Biochemist: The target is a bacterial CPXCG motif-containing cysteine-rich protein: MATTVDNYFQAGWRDQQHTCAACEWKGSSRAMVMELAEDVTEYDCPVCENPLLIVVHPDIDQVQAAAASGNEEAQQQLEIIASFPRPD

The starting nanobody, numbered sequentially rather than by an antibody scheme, is: QVQLQESGGGLVQPGGSLRLSCAASGFTVSTSYLSWVRQAPGEGREWVSYISGSGGDTYYARSVKGRFTIARDNVKNTLYLLMDSLKSDDTAVYYCARGVAFLRGREGLFHWGQGTQVTVSS

Modelled complex:
């Protein structure tokens, strides 16, 4: 059963220890296999491919709130967003 | 102006190695989210690897983990993809990208270069 992170900017999730229920591998998302999808990033066990962590992508309101609180990653994302004019 | 210029592609035999380079200007590589994305003929874009803007976290797609290494050189303001143990399935145009892969409703917002062709002949 995968753990879900729904606040991408919350500190510590990248360092959180996970245990694979299928093969007992242990580690953080830094050692997992990433799969990027439209609304989430999935992190899988590197040994048996069991999904361990689902990180929900932030929406623009979450990015703006994190940037206003001093989160440098969110501030960079706002800079990048601003560099793309969108017709809509 | 954000500019990205890829180089280092070419024809290589299966099992071979290549190093791709992405020279960046208009932003600082050391603090940016940067990635390698590839596209094979007639297929969609596939994320290969990325490196986070701070902290140096690296992530790899399942298909390349253990074979590819993403790295950056802050002095040269350049991103690299070191590819070992290449397979025919790795044949694609490889793009360096600076973007927002992690924003709902806005995925795919990237500045990218022209791409560099990697061909692994069987």
């Amino acid at each position: 059963m995968a753990t879900t992170v729904d606040n991408y900017f919350q500190a510590g999730w990248r360092d959180q220890q996970h245990t694979c229920a299928a093969c007992e591998w242990k580690g953080s998302s830094r050692a997992m296999v990433m799969e990027l999808a439209e609304d989430v990033t999935e992190y899988d066990c590197p040994v048996c491919e069991n999904p361990l962590l689902i990180v929900v992508h932030p929406d623009i309101d979450q990015v703006q709130a994190a940037a206003a609180s001093g989160n440098e990653e969110a501030q960079q994302q706002l800079e990048i967003i601003a560099s793309f004019p969108r017709p809509d | 102006q954000v500019q990205l210029q890829e180089s280092g592609g070419g024809l290589v035999q299966p099992g071979g190695s290549l190093r791709l380079s992405c020279a960046a200007s208009g932003f600082t590589v050391s603090t940016s989210y940067l990635s390698w994305v590839r596209q094979a003929p007639g297929e969609g874009r596939e994320w290969v690897s990325y490196i986070s803007g701070s902290g140096g976290d690296t992530y790899y797609a399942r298909s390349v983990k253990g074979r590819f290494t993403i790295a950056r050189d802050n002095v040269k303001n350049t991103l690299y993809l070191l590819m070992d143990s290449l397979k025919s399935d790795d044949t694609a145009v490889y793009y360096c990208a600076r973007g927002v892969a992690f924003l709902r409703g806005r995925e795919g917002l990237f500045h990218w270069g022209q791409g560099t062709q990697v061909t692994v002949s069987s």

Structural biologist: All the structures and outcomes here are computed predictions, and no binding has been measured.

Biochemist: What does L109N do in the binder's CDR3 loop?

Structural biologist: It is predicted to be tolerated, with no gain, so the starting design remains the current lead. Asparagine rests against target F84 just as leucine does, which suggests this contact does not strictly need a hydrophobic side chain.

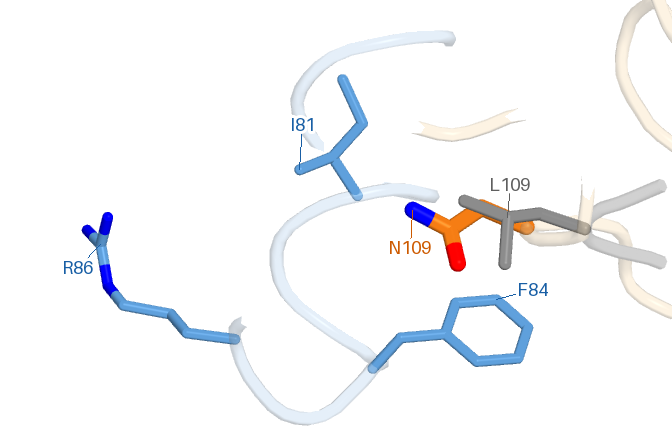
L109N near target I81, F84 and R86, with the old side chain in gray, the new one in orange and target residues in blue. Dashes in these pictures mark polar contacts in a single prediction; the text goes by what most predictions agree on, which may be fewer bonds.

Biochemist: And V100T, in the same loop?

Structural biologist: It ranks about the same and is not kept. Valine touches target Q77 and I80, while threonine touches I80 and I81. The two side chains are similar in size and branching, which may be why adding a hydroxyl matters little.

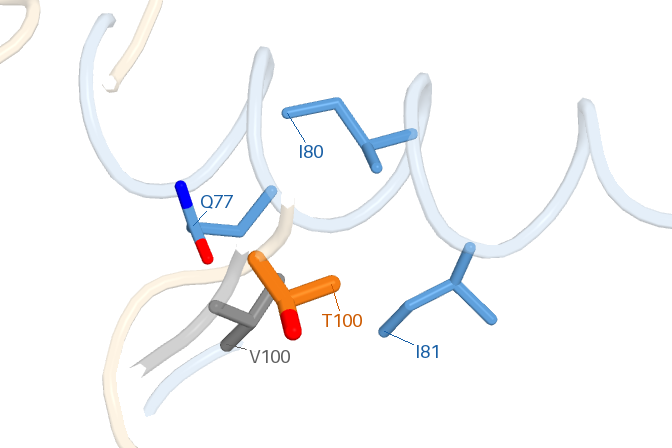
V100T shown with target Q77, I80 and I81.

Biochemist: What about a larger ring in CDR3, with F102W?

Structural biologist: The ranking holds steady, and phenylalanine stays. It lies against target Y8, L36 and H57. Tryptophan keeps those partners, reaches M34 and P58, and hydrogen-bonds to H57 through its backbone. A broader footprint does not automatically make a better design.

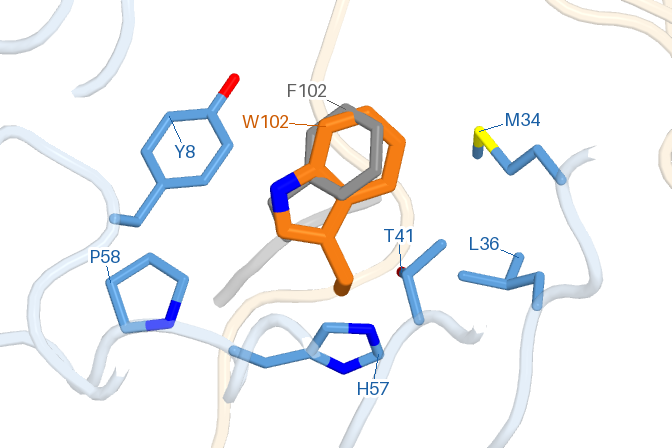
F102W among target Y8, M34, L36, H57 and P58.

Biochemist: How does the neighboring change, A101H, fare?

Structural biologist: It comes out level with the current lead and is set aside. Alanine only grazes target H57, whereas histidine settles against L36. There seems to be room for a ring, but little reward for this one.

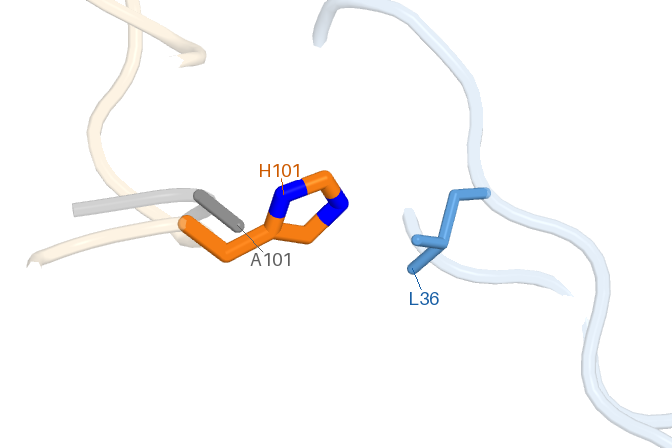
A101H beside target L36.

Biochemist: What happens with G99P, near the start of CDR3?

Structural biologist: The modelled interface deteriorates. Glycine makes only slight contact with target I80, and the proline variant cannot be placed reliably, so its contacts are unknown. Proline restricts the backbone and may prevent a loop shape that glycine allows.

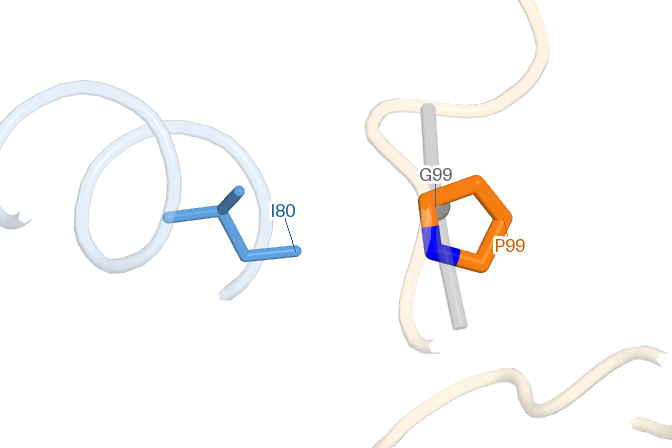
G99P next to target I80.

Biochemist: And R104Y, in the middle of that loop?

Structural biologist: It is predicted to be tolerated, but is not carried forward. Arginine contacts target D39 and H57, forms a salt bridge with D59, and hydrogen-bonds to the backbone at H57 and P58. Tyrosine instead lies against target V63, Q77 and I81, with a hydrogen bond to Q77. The new contacts may roughly compensate for the old.

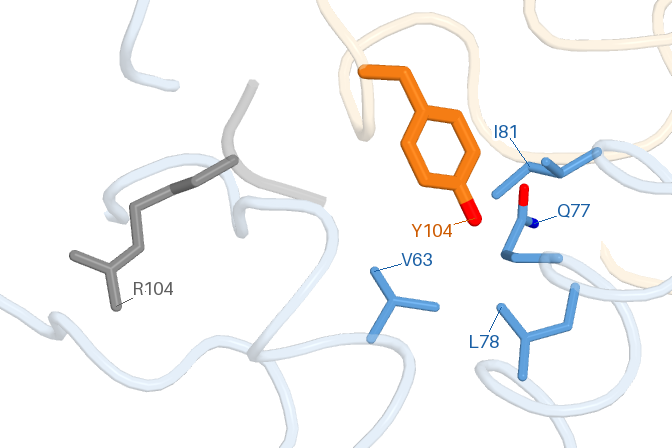
R104Y with target V63, Q77, L78 and I81, the old binder overlaid on the new pose.

Biochemist: What does R98L do at the base of CDR3?

Structural biologist: That design ranks worse. Arginine forms a salt bridge with target E79 and leans on I80, while the leucine variant has no dependable binding geometry. Leucine offers hydrophobic surface but cannot pair with a carboxylate, a plausible reason for the decline.

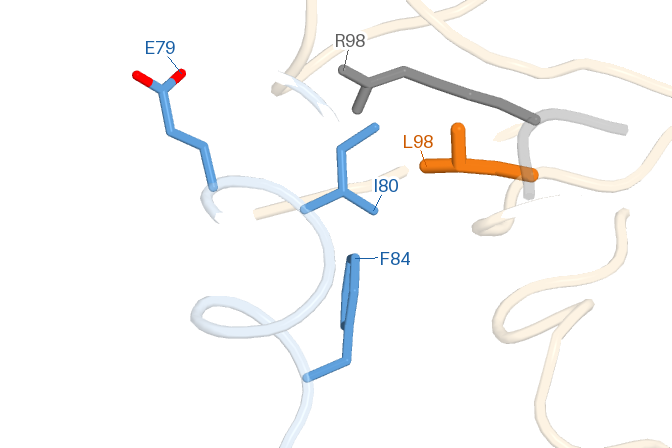
R98L near target E79, I80 and F84.

Biochemist: And a small polar residue there, R98S?

Structural biologist: This is also predicted to be damaging, and again the binder's placement is uncertain. With both leucine and serine falling short, I infer that arginine's reach and positive charge suit target E79. R98 stays.

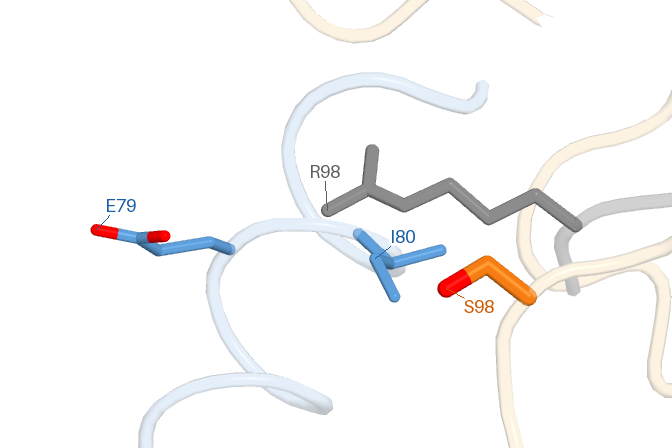
R98S alongside target E79 and I80.

Biochemist: The next round returns to binder position 102 with F102M. What follows?

Structural biologist: The modelled interface is about as good as before, so the current lead stands. Methionine retains target L36 and H57 but gives up Y8, which now hydrogen-bonds to binder Y33. A flexible hydrophobic chain can apparently substitute for the ring.

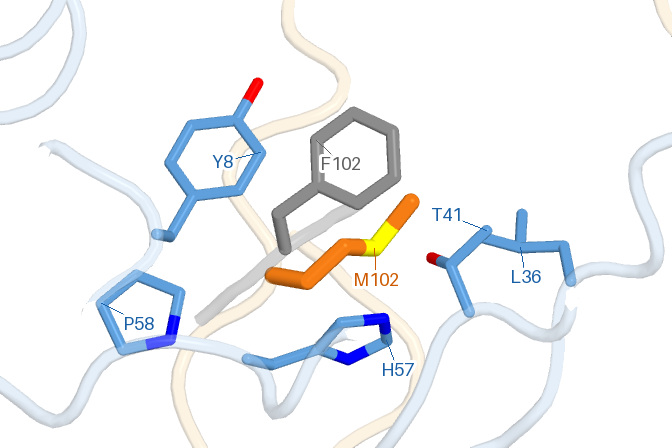
F102M among target Y8, L36, T41, H57 and P58.

Biochemist: How about F110T, toward the end of CDR3?

Structural biologist: It ranks worse. Phenylalanine only brushes target F84, and the threonine variant yields no trustworthy arrangement, so direct contacts do not explain the loss. The ring might help support the loop itself.

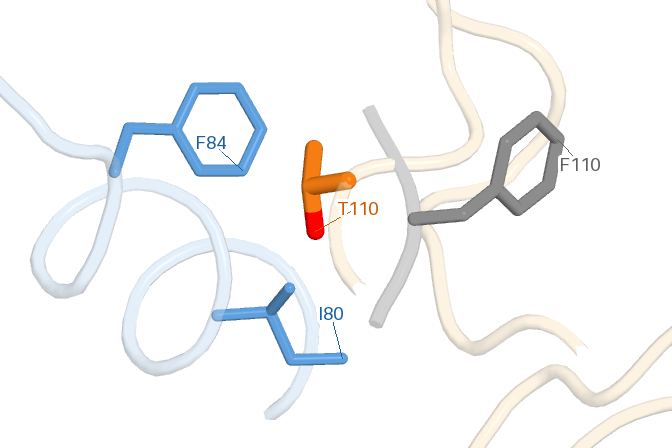
F110T shown with target I80 and F84.

Biochemist: What comes of E107W in the same loop?

Structural biologist: The change is predicted to be damaging. Glutamate lies against target E38 and close to the like charge of D39, so replacing it could look attractive. Yet with tryptophan the complex is not confidently modelled. Its bulk may be the problem, but this round cannot separate size from charge.

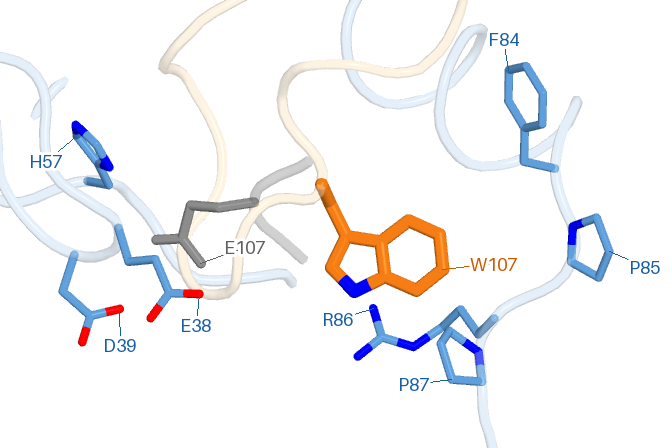
E107W near target E38, D39, H57 and F84 through P87.

Biochemist: And Y33L, in the binder's CDR1?

Structural biologist: The modelled interface improves greatly, and this becomes the current lead. Tyrosine has no consistent target partner, whereas leucine sits against E73 in a target helix. The backbone of binder G53 now hydrogen-bonds to E73, binder Y50 hydrogen-bonds to target Y43, and binder D57 meets target R30, although binder F102 loses target Y8. The smaller side chain may let CDR1 and CDR2 seat more closely.

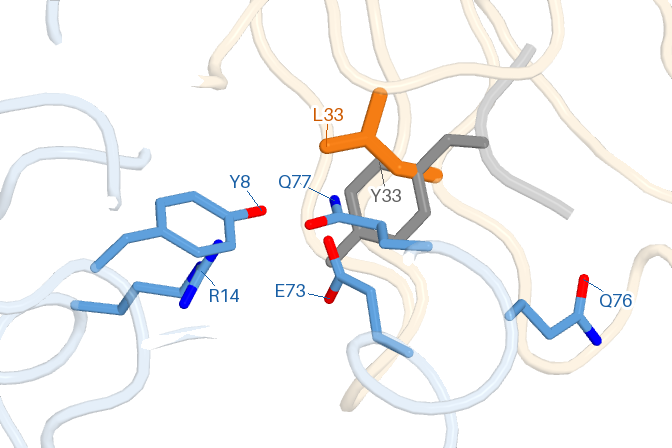
Y33L with target Y8, R14, E73, Q76 and Q77.

Biochemist: With L33 in place, what does F102D do?

Structural biologist: It ranks far worse. Phenylalanine covers target L36 and H57, while the aspartate variant has no reliable position on the target. Since tryptophan and methionine are tolerated in the starting design, this site probably wants a sizeable nonpolar group. A short carboxylate is costly to bury, especially near the acidic target E38.

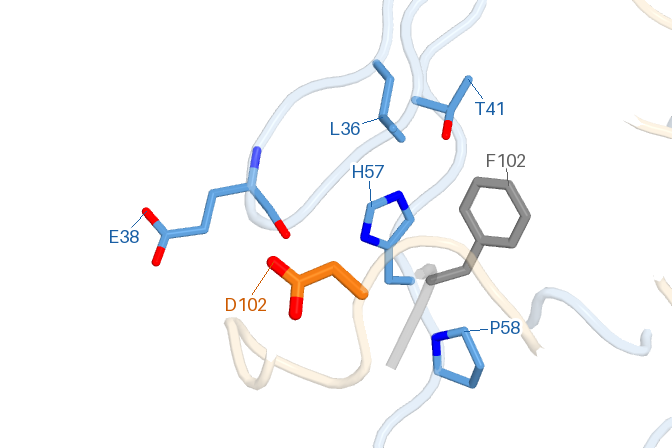
F102D among target L36, E38, T41, H57 and P58.

Biochemist: What about V100F in CDR3?

Structural biologist: It is predicted to be advantageous and joins Y33L in the current lead. Valine in this background touches target Q77 and I81. Phenylalanine reaches Y8, H57 and P58, while its backbone hydrogen-bonds to Q77. The ring seems to fill a space that valine and threonine are too short to span. Elsewhere, target R14 trades its salt bridge with binder D57 for a hydrogen bond with binder Y50.

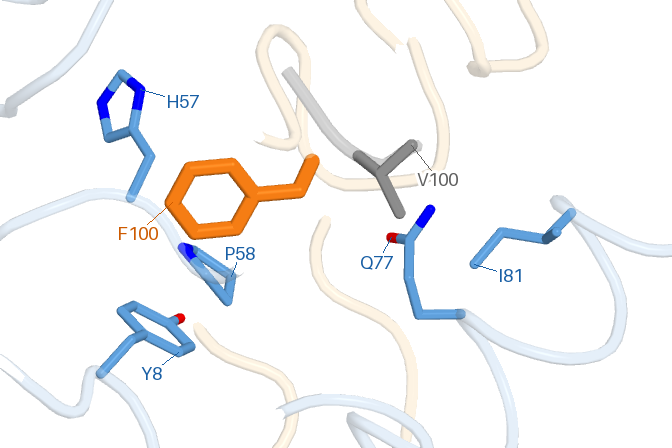
V100F with target Y8, H57, P58, Q77 and I81.

Biochemist: How does R106W, further along CDR3, compare with that design?

Structural biologist: The modelled interface deteriorates, so arginine stays. It lies along target I60 and P87 and hydrogen-bonds to the backbone of P85. Tryptophan exchanges all that for contact with I81. A long, flexible hydrogen-bond donor appears to suit the target's tail better than a rigid ring.

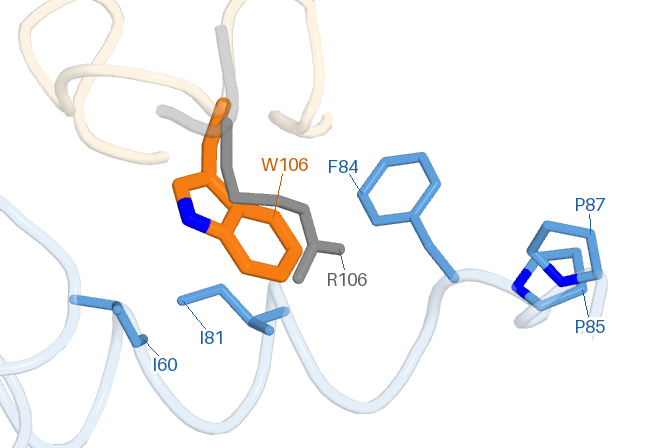
R106W near target I60, I81, F84, P85 and P87.

Biochemist: And nearby G108Q?

Structural biologist: It is predicted to be severely damaging. Glycine just skims target F84, and glutamine finds no lasting partner. Binder R106 also loses target I60, but these shifts hardly account for so large a drop. The loop may need glycine's small size or backbone freedom.

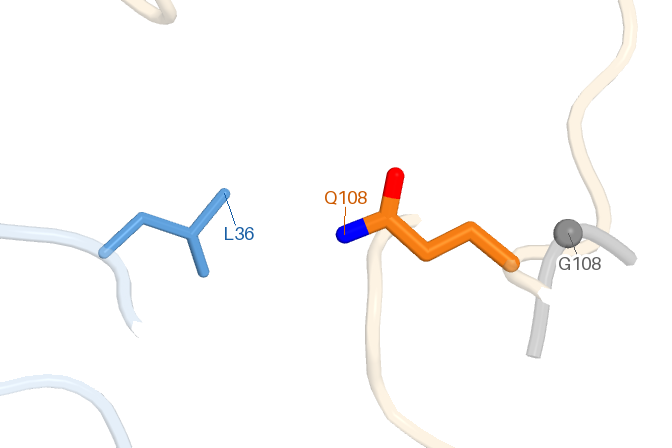
G108Q shown with target L36.

Biochemist: What does F110D do in that loop?

Structural biologist: This one ranks worse. Both side chains make only glancing contact with target I80 and F84, so the contacts offer no clear explanation. Threonine also fares poorly here, which fits a role for phenylalanine in holding CDR3 in shape.

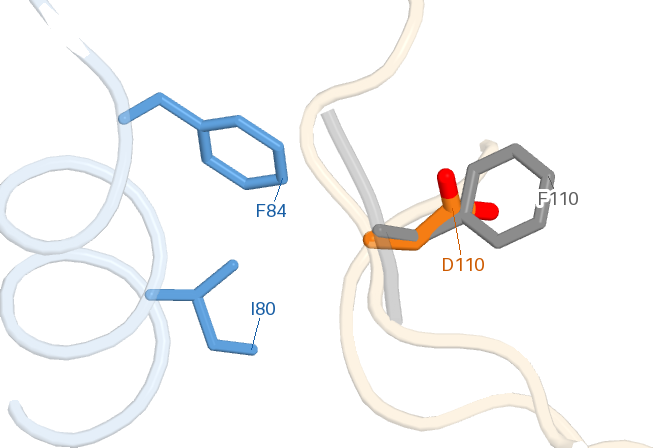
F110D beside target I80 and F84.

Biochemist: Back in CDR1, what is the effect of T31S?

Structural biologist: The ranking is essentially unchanged, and the current lead keeps threonine. Both residues rest on target E72, but serine lacks threonine's hydrogen bond to Q76. That bond appears dispensable.

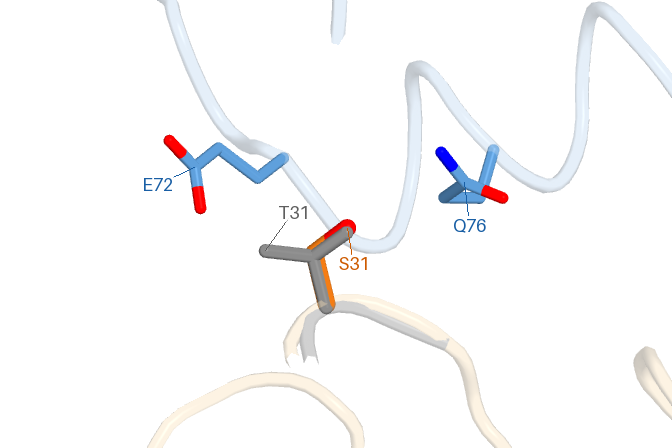
T31S next to target E72 and Q76.

Biochemist: And L33Y, restoring the original CDR1 residue?

Structural biologist: The modelled interface deteriorates sharply, so leucine stays. Tyrosine now touches target E73 as leucine does, so that contact alone cannot explain the preference. Binder Y50 loses its hydrogen bond to target R14, binder Y59 its packing against R14, and binder D57 its packing against target R30, though D57 regains its salt bridge with R14. This supports the idea that position 33 influences how CDR2 sits.

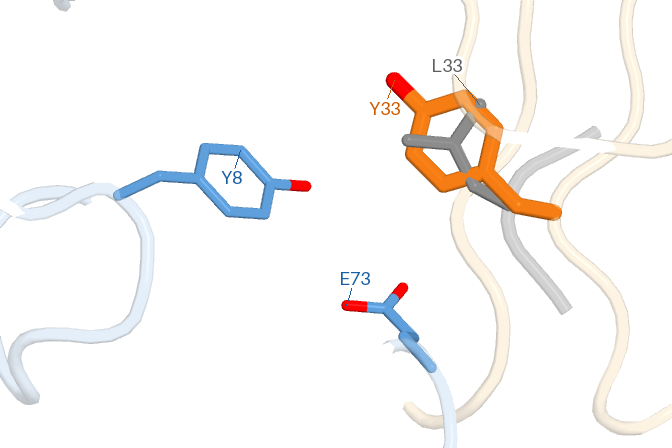
L33Y alongside target Y8 and E73.

Biochemist: Which design is best overall?

Structural biologist: The one carrying Y33L/V100F, which ranks far better than the start and has a confidently predicted interface. Its sequence is: QVQLQESGGGLVQPGGSLRLSCAASGFTVSTSLLSWVRQAPGEGREWVSYISGSGGDTYYARSVKGRFTIARDNVKNTLYLLMDSLKSDDTAVYYCARGFAFLRGREGLFHWGQGTQVTVSS

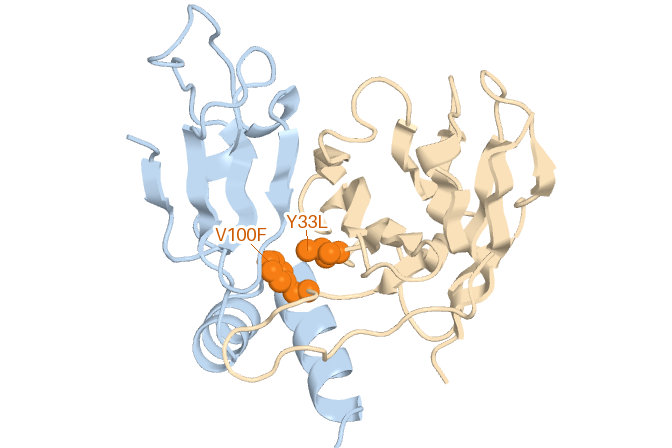
The whole final complex, with the target in pale blue, the binder in pale orange and the Y33L/V100F side chains as orange spheres.

Biochemist: So what does this target want from a binder?

Structural biologist: The predictions favor leucine over tyrosine at binder position 33, beside target E73, and an aromatic ring at 100 that reaches target Y8, H57 and P58. They also favor a sizeable hydrophobic residue at 102 against target L36 and H57, arginine at 98 to pair with target E79, and arginine at 106 to reach the backbone of target P85. Binder Y50, D57 and Y59 cover the target patch around R14, R30 and M34, although no round changes them.

There is some latitude at binder positions 31, 101, 104 and 109. The predictions argue against aspartate at 102, tryptophan at 106 or 107, and the replacements tried for R98, G99, G108 and F110. Those glycines and F110 scarcely touch the target, so sparse contact is a poor guide to which residues can safely change.